# Mutating an antibody against a Bacteroidota protein

The starting design is an antibody Fv that sits on a patch of aromatic and acidic side chains, mainly through its heavy-chain loops CDR-H1 and CDR-H3. Its target is a sulfatase-modifying factor enzyme-like domain-containing protein from Bacteroidota. All structures and binding effects here are computed, not measured.

Target: MLPFNHFKIWVGVALTGLLYMGCSSKETLEVVTVKQFGHFVAETNYITDAERFGWSFVQQDILNFTIEEGVSWRIPYGDQTADDNMPVTQVSYNDALAYCKWSGTKLPSYEDYWLFTANDTRNININSEGIQVFTVANIIGNVWDITTSENSKGEIRLAGGSYLCSKNTCDGSNPTRKLFVDKTTGNSNIGFSILKN

Starting design: VH: QVQLVQSGAEVKKPGSSVKVSCKASGYPFSYVGISWVRQAPGQGLEYLGIIDPDGGETNYNEKFKGRVTITADKSTSTAYMELSSLRSEDTAVYYCARDLNYKPPRYRRLDVWGQGTMVTVSS VL: DVVMTQSPLSLPVTLGQPASISCRSSQSLLDSKGINGLYWFQQRPGQSPRRLIYEASKRSSGVPDRFSGSGSGTDFTLKISRVEAEDVGVYYCMQSIEYPATFGQGTKLEIK

Modelled complex:
């Protein structure tokens, strides 16, 4: 039994769809990698929320997480250094905004995320057990993506699912799914994508 | 800056109660536990109990069950420990400490401590 | 309750020399995953305790590498490779394998 596994997932009211003709320019949506985030940290000495708190969440499977100390974007599970070419994780909404301010980019809204990924032809590798296997950062289904969209409590909507999702669990390809986290929460399976001009 | 800041020293008579506060800052209060530990003058450390601030679940050292009550107020990020039916043997410094996982099998306990609150019970 | 026994209870040490503190538990602190539920705390004079070591051997953030923990099961050791003036205080071991958590009696480290 894992004490204090209080990762809260709130189910919000289903929103009626309002179609927006979204993109204002020929921007592209790009996953931020460990290497890219590392450059930002090296230049600015930025300290993430997880590092400031001295703890963060580590997602053990679809239903279970633990609170761990000594985890960070560099060591997202506490034992191995993150692969430079994979999505950066253990970052909060605040951390993602700080990266965007430094890089001159922006986070997508929830609606923009799905607009930009509507024609994403990159395939997610799935092994014979139906488990997603990632060798390169992908947008949909790799890690949950932080967006700018908020609920009435000021929590941030996540998009796209993670490598732990399947069609029968959190179904990351389903744009009606609602999952929210507070602005300071990181997890081993939460990262972000940016809109580049 | 993660901090736990406790209320000031108390002088109490036997048979009364004391309520010590512990205000947390610098991290999301409701995600992790607050434990209480005391230290009688010149003696070692003694564990009292813990609260999970999210649901208010508590677990008390059997030695103090019935006399200790631990509560939390998420809106003020403050935990409280109340000890009733005070005796002279309850004279001690009372500490709160952040507790990242209060049940086995995780071992991330008591990583940040408050400054302590002296409680003196004198007849 | 699990009884934690420390030795020595008083430890005078010459500045710059190593120090070693023993902690023994009345039952094994090793869980089914091979992890020991054993901690070390330092309490400097007039201060709150500070966690030094968790899981018998892992240093907390900001703890100098001259502090190391070792041992498994029932016998554990805290070592300070070179004692500094700031290391004066009382050191406590604690177990959390069985509820409630229990502490050793403390070891008072002093500079000779």
């Amino acid at each position: 039994m894992l004490p204090f596994n209080h990762f809260k997932i709130w189910v919000g009211v289903a929103l009626t769809g309002l179609l927006y003709m979204g993109c204002s320019s020929k921007e592209t949506l790009e996953v931020v990698t460990v290497k890219q985030f590392g450059h930002f940290v090296a230049e600015t000495n930025y300290i993430t929320d997880a590092e400031r708190f001295g703890w963060s969440f580590v997602q053990q499977d679809i239903l279970n997480f633990t609170i761990e100390e000594g985890v960070s974007w560099r060591i997202p599970y506490g034992d191995q250094t993150a692969d430079d070419n994979m999505p950066v994780t253990q970052v909060s909404y605040n951390d993602a905004l700080a990266y965007c301010k430094w890089s001159g980019t922006k986070l997508p809204s929830y609606e923009d995320y799905w607009l930009f990924t509507a024609n994403d032809t990159r395939n997610i590798n799935i092994n014979s057990e139906g488990i997603q296997v990632f060798t390169v950062a992908n947008i949909i289904g790799n890690v949950w993506d932080i967006t700018t969209s908020e609920n009435s409590k000021g929590e941030i909507r996540l998009a796209g699912g993670s490598y732990l999702c399947s069609k029968n669990t959190c179904d990351g390809s389903n744009p009606t799914r609602k999952l929210f986290v507070d602005k300071t929460t990181g997890n081993s399976n939460i990262g972000f994508s940016i809109l580049k001009n | 800056q993660v901090q736990l800041v406790q209320s000031g020293a108390e002088v109490k008579k036997p048979g009364s109660s004391v309520k010590v506060s512990c205000k947390a800052s610098g991290y999301p209060f409701s995600y992790v536990g607050i434990s209480w530990v005391r230290q009688a003058p010149g003696q070692g450390l003694e564990y009292l109990g813990i609260i999970d601030p999210d649901g208010g679940e508590t677990n008390y050292n059997e030695k103090f069950k019935g006399r200790v009550t631990i509560t939390a107020d998420k809106s003020t990020s403050t935990a409280y420990m109340e000890l009733s039916s005070l005796r002279s043997e309850d004279t001690a410094v009372y500490y709160c400490a952040r507790d990242l996982n209060y049940k086995p099998p995780r071992y991330r306990r008591l990583d940040v401590w408050g400054q302590g609150t002296m409680v003196t019970v004198s007849s | 309750d699990v009884v934690m026994t420390q030795s020595p209870l008083s430890l005078p040490v010459t500045l710059g020399q190593p120090a070693s503190i023993s902690c023994r538990s009345s039952q094994s602190l090793l869980d089914s995953k091979g992890i020991n539920g054993l901690y070390w705390f330092q309490q400097r004079p007039g201060q709150s305790p500070r966690r030094l070591i968790y899981e018998a051997s892992k240093r907390s953030s900001g703890v100098p590498d001259r502090f190391s923990g070792s041992g498994s099961g029932t016998d554990f050791t805290l070592k300070i490779s070179r004692v500094e003036a700031e290391d004066v205080g009382v050191y406590y071991c604690m177990q959390s394998i069985e509820y409630p958590a229990t502490f050793g009696q403390g070891t008072k480290l002093e500079i000779k």

H: and L: mark the antibody's heavy and light chains, and unprefixed residues belong to the target. Numbering runs sequentially along each chain, without an antibody scheme.

CDR-H1 covers Phe53, on a helix, and Trp55, in the following loop. CDR-H3 and the light-chain framework meet Glu68 and Glu69. Each mutant is built on and compared with the working design, the best so far.

## H:V32L

H:Val32, in CDR-H1, rests against Trp55 and Ile67. How does leucine here affect the thermodynamic favourability of binding?

Result: Predicted favourability falls sharply, and valine stays. No reliable pose emerges. Perhaps the longer side chain fits poorly while the surrounding interface remains as it is.

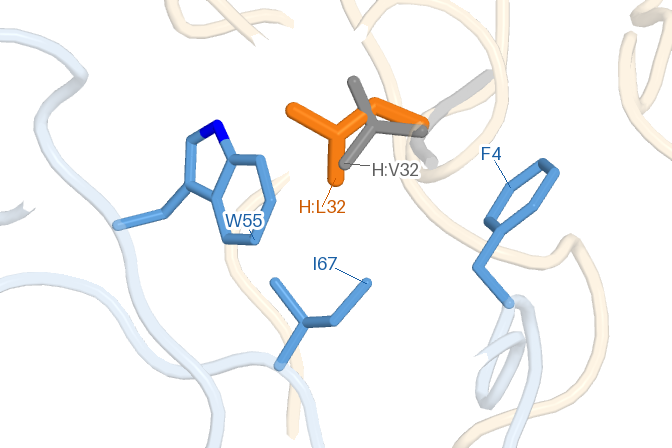
H:V32L overlaid on the working design's pose, with the old side chain gray, the new one orange, and target residues Phe4, Trp55 and Ile67 blue. Only one of the repeated predictions is pictured each time, with dashes for its possible hydrogen bonds; the discussion ignores those that don't recur across predictions.

## H:P105Y

H:Pro105, in CDR-H3, has no lasting contact with the target. Is tyrosine here harmful or helpful?

Result: Very harmful, the prediction suggests. The mutant cannot be placed with confidence. Proline restricts the backbone, so it may help shape the loop without touching the target.

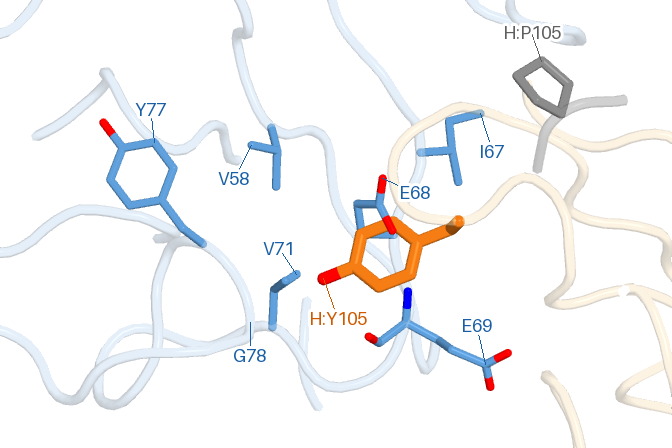
H:P105Y overlaid on the working pose, near Ile67, Glu68 and Glu69.

## H:P28H, H:R98L and H:P104N

In CDR-H1, H:Pro28 lies against Phe53 and Trp55. In CDR-H3, H:Arg98 hydrogen-bonds to the Phe53 backbone, while H:Pro104 has no regular target partner. How does this mutant bind compared with the working design?

Result: It is predicted to bind more weakly, with no dependable pose. Leucine cannot supply arginine's hydrogen bond, but any of the three mutations could be responsible.

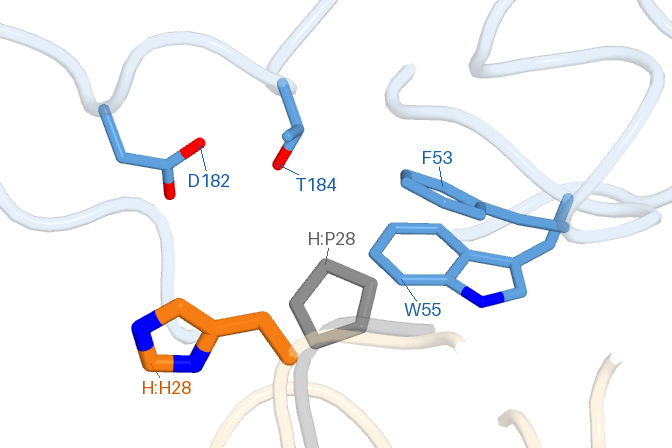
H:P28H overlaid on the working pose, near Phe53 and Trp55.

## H:G33M, H:L100Y and H:K103W

H:Leu100, in CDR-H3, touches Trp55 and Glu69. Neither H:Gly33 in CDR-H1 nor H:Lys103 in CDR-H3 consistently meets the target. What would you expect from these larger replacements?

Result: Expect weaker binding, probably. The model settles on no clear pose. The added bulk may crowd the loops, though the individual effects cannot be separated.

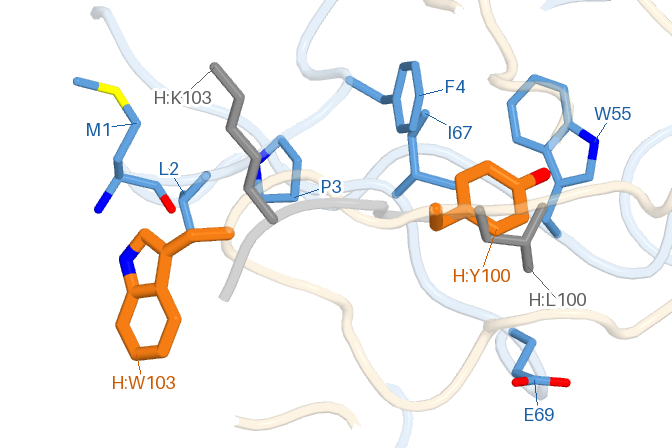
H:L100Y and H:K103W overlaid on the working pose, with Phe4, Trp55, Ile67 and Glu69.

## H:D52R, H:N101S and H:P104L

H:Asn101, in CDR-H3, only grazes Ile67, while H:Asp52 in CDR-H2 and H:Pro104 lack stable target contacts. Do these mutations reduce the antibody's hold?

Result: Yes, the predicted hold is reduced, and the pose is uncertain. The original contacts do little to explain the loss.

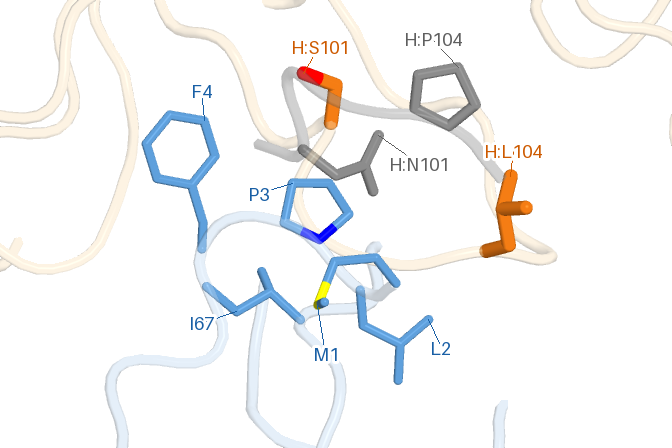
H:P104L and H:N101S overlaid on the working pose, with Met1 to Phe4 and Ile67.

## H:Y27D

H:Tyr27, in CDR-H1, leans on Phe53. Would you expect aspartate here to loosen the hold?

Result: Yes, the modelled hold loosens, with no trustworthy pose. A short, charged side chain is probably a poor substitute for an aromatic ring beside nonpolar Phe53. The starting design remains the working design.

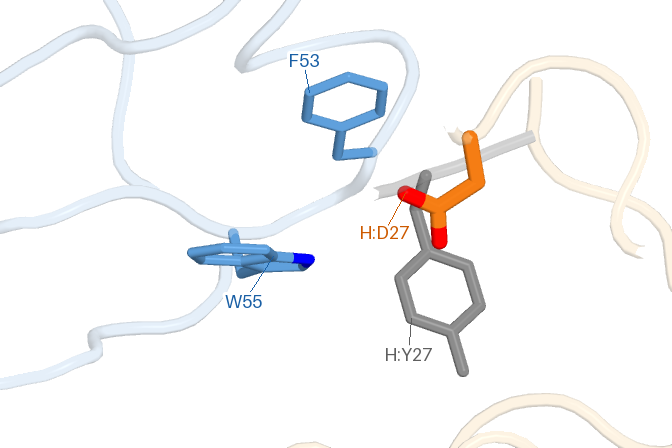
H:Y27D with Phe53 and Trp55.

## H:P53N

H:Pro53, in CDR-H2, makes no persistent target contact. How does asparagine here affect the favourability of binding?

Result: Predicted favourability goes up, and H:P53N joins the working design. Asparagine does not engage the target either, so contacts do not explain the gain. A freer backbone might let neighbouring loops settle differently.

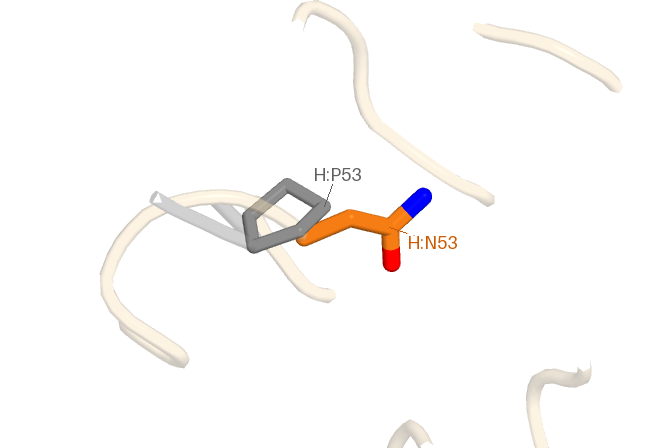
H:P53N, with no target residue near enough to draw.

## H:P28Y, H:N101F and L:Y54H

H:Pro28 sits against Phe53 and Trp55, and the framework residue L:Tyr54 against Glu69. H:Asn101 now has no regular target contact. Is this combination harmful or helpful?

Result: Strongly harmful, by the calculation, and no reliable pose is found. Tyrosine may fit poorly where compact proline meets two aromatic rings, but the other mutations could matter as much.

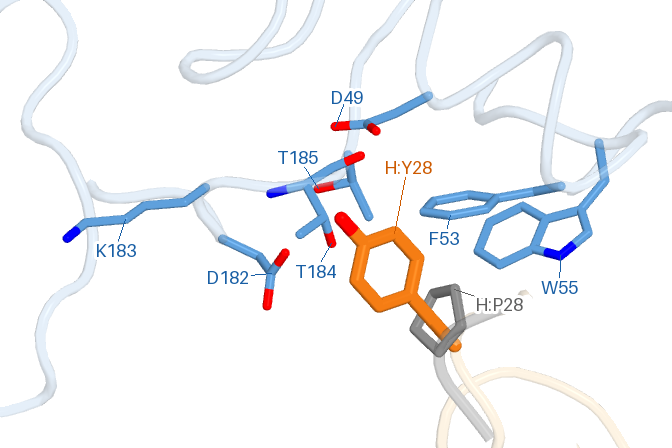
H:P28Y overlaid on the working pose, near Phe53, Trp55 and Asp182.

## H:Y27L, H:P28L and H:R108K

H:Tyr27 and H:Pro28 both touch Phe53, and the proline also meets Trp55. H:Arg108, in CDR-H3, forms a salt bridge with Glu68 and lies against Glu69. How does this mutant's binding compare with the working design's?

Result: It is predicted to be far weaker, and its placement is unresolved. The mutations preserve hydrophobic character and positive charge, which suggests that shape matters somewhere among these positions.

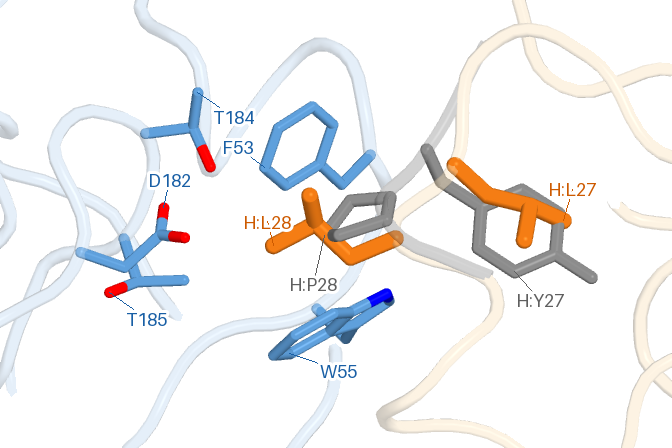
H:P28L and H:Y27L overlaid on the working pose, near Phe53 and Trp55.

## H:G26V, H:Y27M and H:R98N

H:Gly26, in CDR-H1, brushes Arg52 and Phe53. H:Tyr27 rests on Phe53, and H:Arg98 bonds to that residue's backbone. What would you expect on replacing all three?

Result: Expect much weaker binding. No convincing pose appears. All three mutations border Phe53, so disturbing its surroundings is a plausible cause.

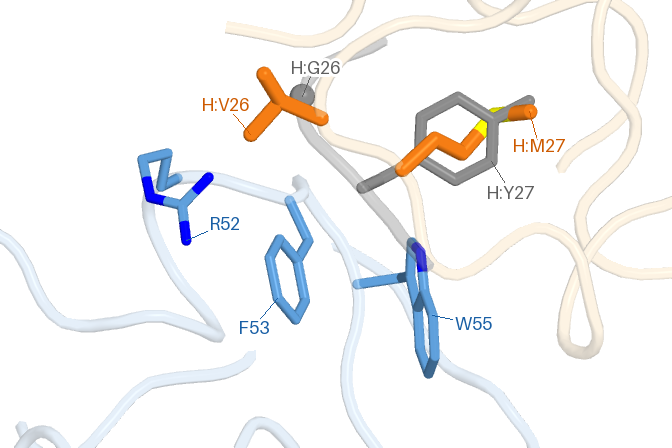
H:G26V and H:Y27M overlaid on the working pose, with Arg52, Phe53 and Trp55.

## H:P105Y on the H:P53N background

H:Pro105 still lacks a stable target contact. Does tyrosine reduce the hold with H:Asn53 present?

Result: Yes, the computed hold is greatly reduced, again without a clear pose. The repeated loss is consistent with proline supporting CDR-H3, or with tyrosine being hard to accommodate.

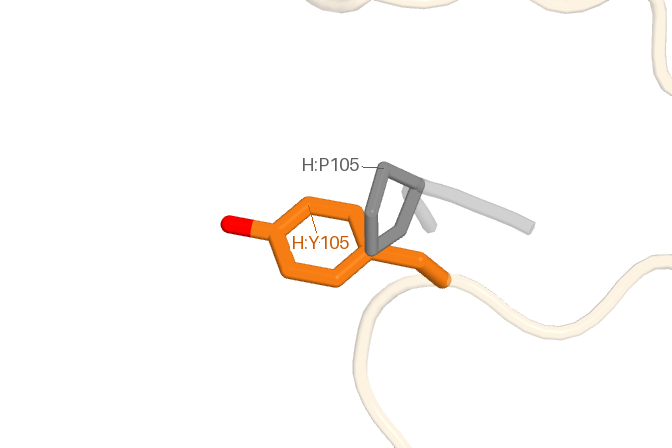
H:P105Y, with no target residue within drawing range.

## H:Y27L, H:L100I and H:N101I

H:Tyr27 contacts Phe53, H:Leu100 contacts Trp55 and Glu69, and H:Asn101 has no steady target partner. Would you expect these mutations to loosen the hold?

Result: Yes, the predicted hold loosens greatly, leaving the pose in doubt. Losing the aromatic ring may hurt, as may placing two beta-branched residues side by side in CDR-H3.

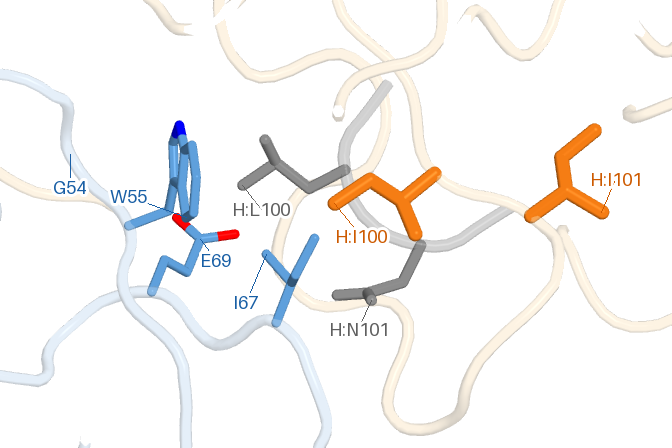
H:L100I and H:N101I overlaid on the working pose, near Trp55, Ile67 and Glu69.

## H:S30K, H:V32L and H:R108Q

In the working design, H:Ser30 of CDR-H1 has no lasting target contact, and H:Val32 touches only Trp55. H:Arg108 pairs with Glu68 and rests on Glu69. How do these mutations affect the favourability of binding?

Result: Predicted favourability rises, and all three are carried forward. The pose shifts: H:Leu32 meets both Trp55 and Ile67, H:Leu100 gains contact with Ile67, and H:Lys30 just reaches Asp182. H:Gln108 makes no stable target contact, and H:Arg106 also loses its salt bridge to Glu68.

Better nonpolar packing may outweigh the lost salt bridges, which often contribute little when exposed to water. H:V32L alone is strongly disfavoured in the starting design, so its fit here probably depends on its companion mutations, on H:Asn53, or on both.

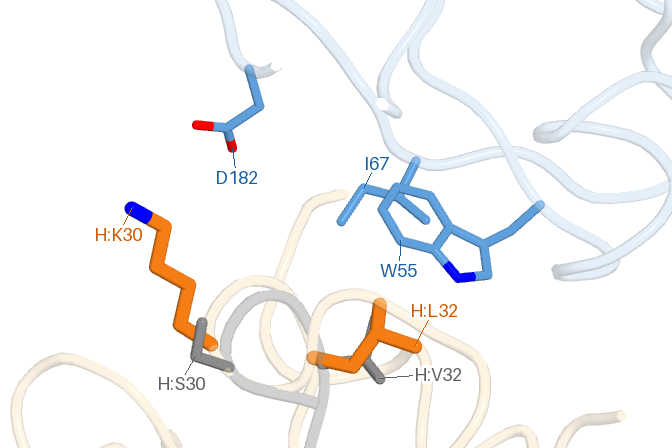
H:V32L and H:S30K with Trp55, Ile67 and Asp182.

## H:D52N

H:Asp52, in CDR-H2, has no consistent target partner. Is replacing it with neutral asparagine harmful or helpful?

Result: Neither, apparently: predicted binding is about the same, and aspartate stays. Asparagine also makes no lasting contact, suggesting that this negative charge matters little.

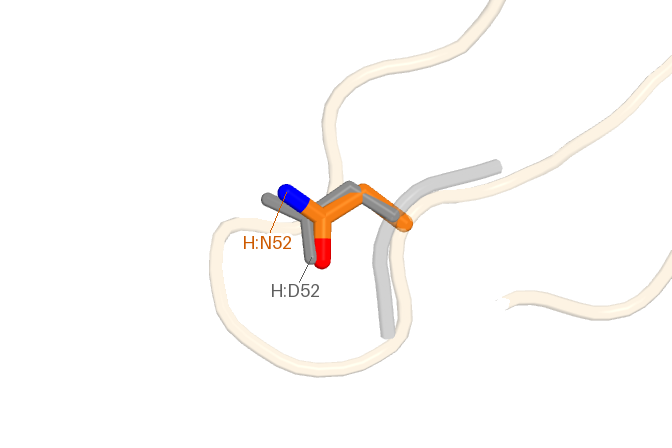
H:D52N, with no target residue close enough to show.

## The final design and what the target wants

The best design carries H:S30K, H:V32L, H:P53N and H:R108Q. It is predicted to bind far better than the start, with a confidently modelled interface.

Final design: VH: QVQLVQSGAEVKKPGSSVKVSCKASGYPFKYLGISWVRQAPGQGLEYLGIIDNDGGETNYNEKFKGRVTITADKSTSTAYMELSSLRSEDTAVYYCARDLNYKPPRYQRLDVWGQGTMVTVSS VL: DVVMTQSPLSLPVTLGQPASISCRSSQSLLDSKGINGLYWFQQRPGQSPRRLIYEASKRSSGVPDRFSGSGSGTDFTLKISRVEAEDVGVYYCMQSIEYPATFGQGTKLEIK

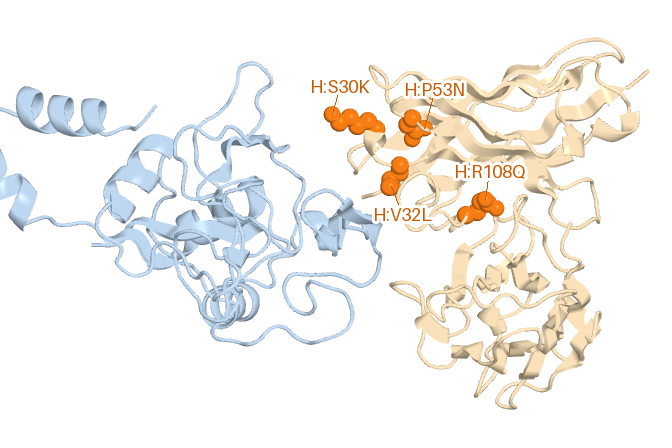
The final complex, with the target pale blue, the antibody pale orange and the mutated side chains as orange spheres.

The predictions favour close nonpolar packing over Phe53, Trp55 and Ile67. H:Val2, aromatic H:Tyr27 and compact H:Pro28 cover Phe53, while aliphatic H:Leu32 and H:Leu100 span Trp55 and Ile67. H:Tyr31 lies against Trp55, Phe57 and Thr185 and hydrogen-bonds to Asp182.

Around this core, H:Arg98 and H:Arg109 hydrogen-bond to the backbones of Phe53 and Ile67, respectively. Glu69 forms a salt bridge with L:Arg51 and touches L:Tyr54, although the like charge of H:Asp111 remains nearby. Salt bridges to Glu68 appear dispensable in the final pose.

The predictions disfavour H:Y27D and H:P105Y. Every mutant replacing H:Pro28, H:Arg98 or H:Leu100 also fares worse, though none isolates those positions. As H:V32L illustrates, a side chain is best judged together with the rest of the design.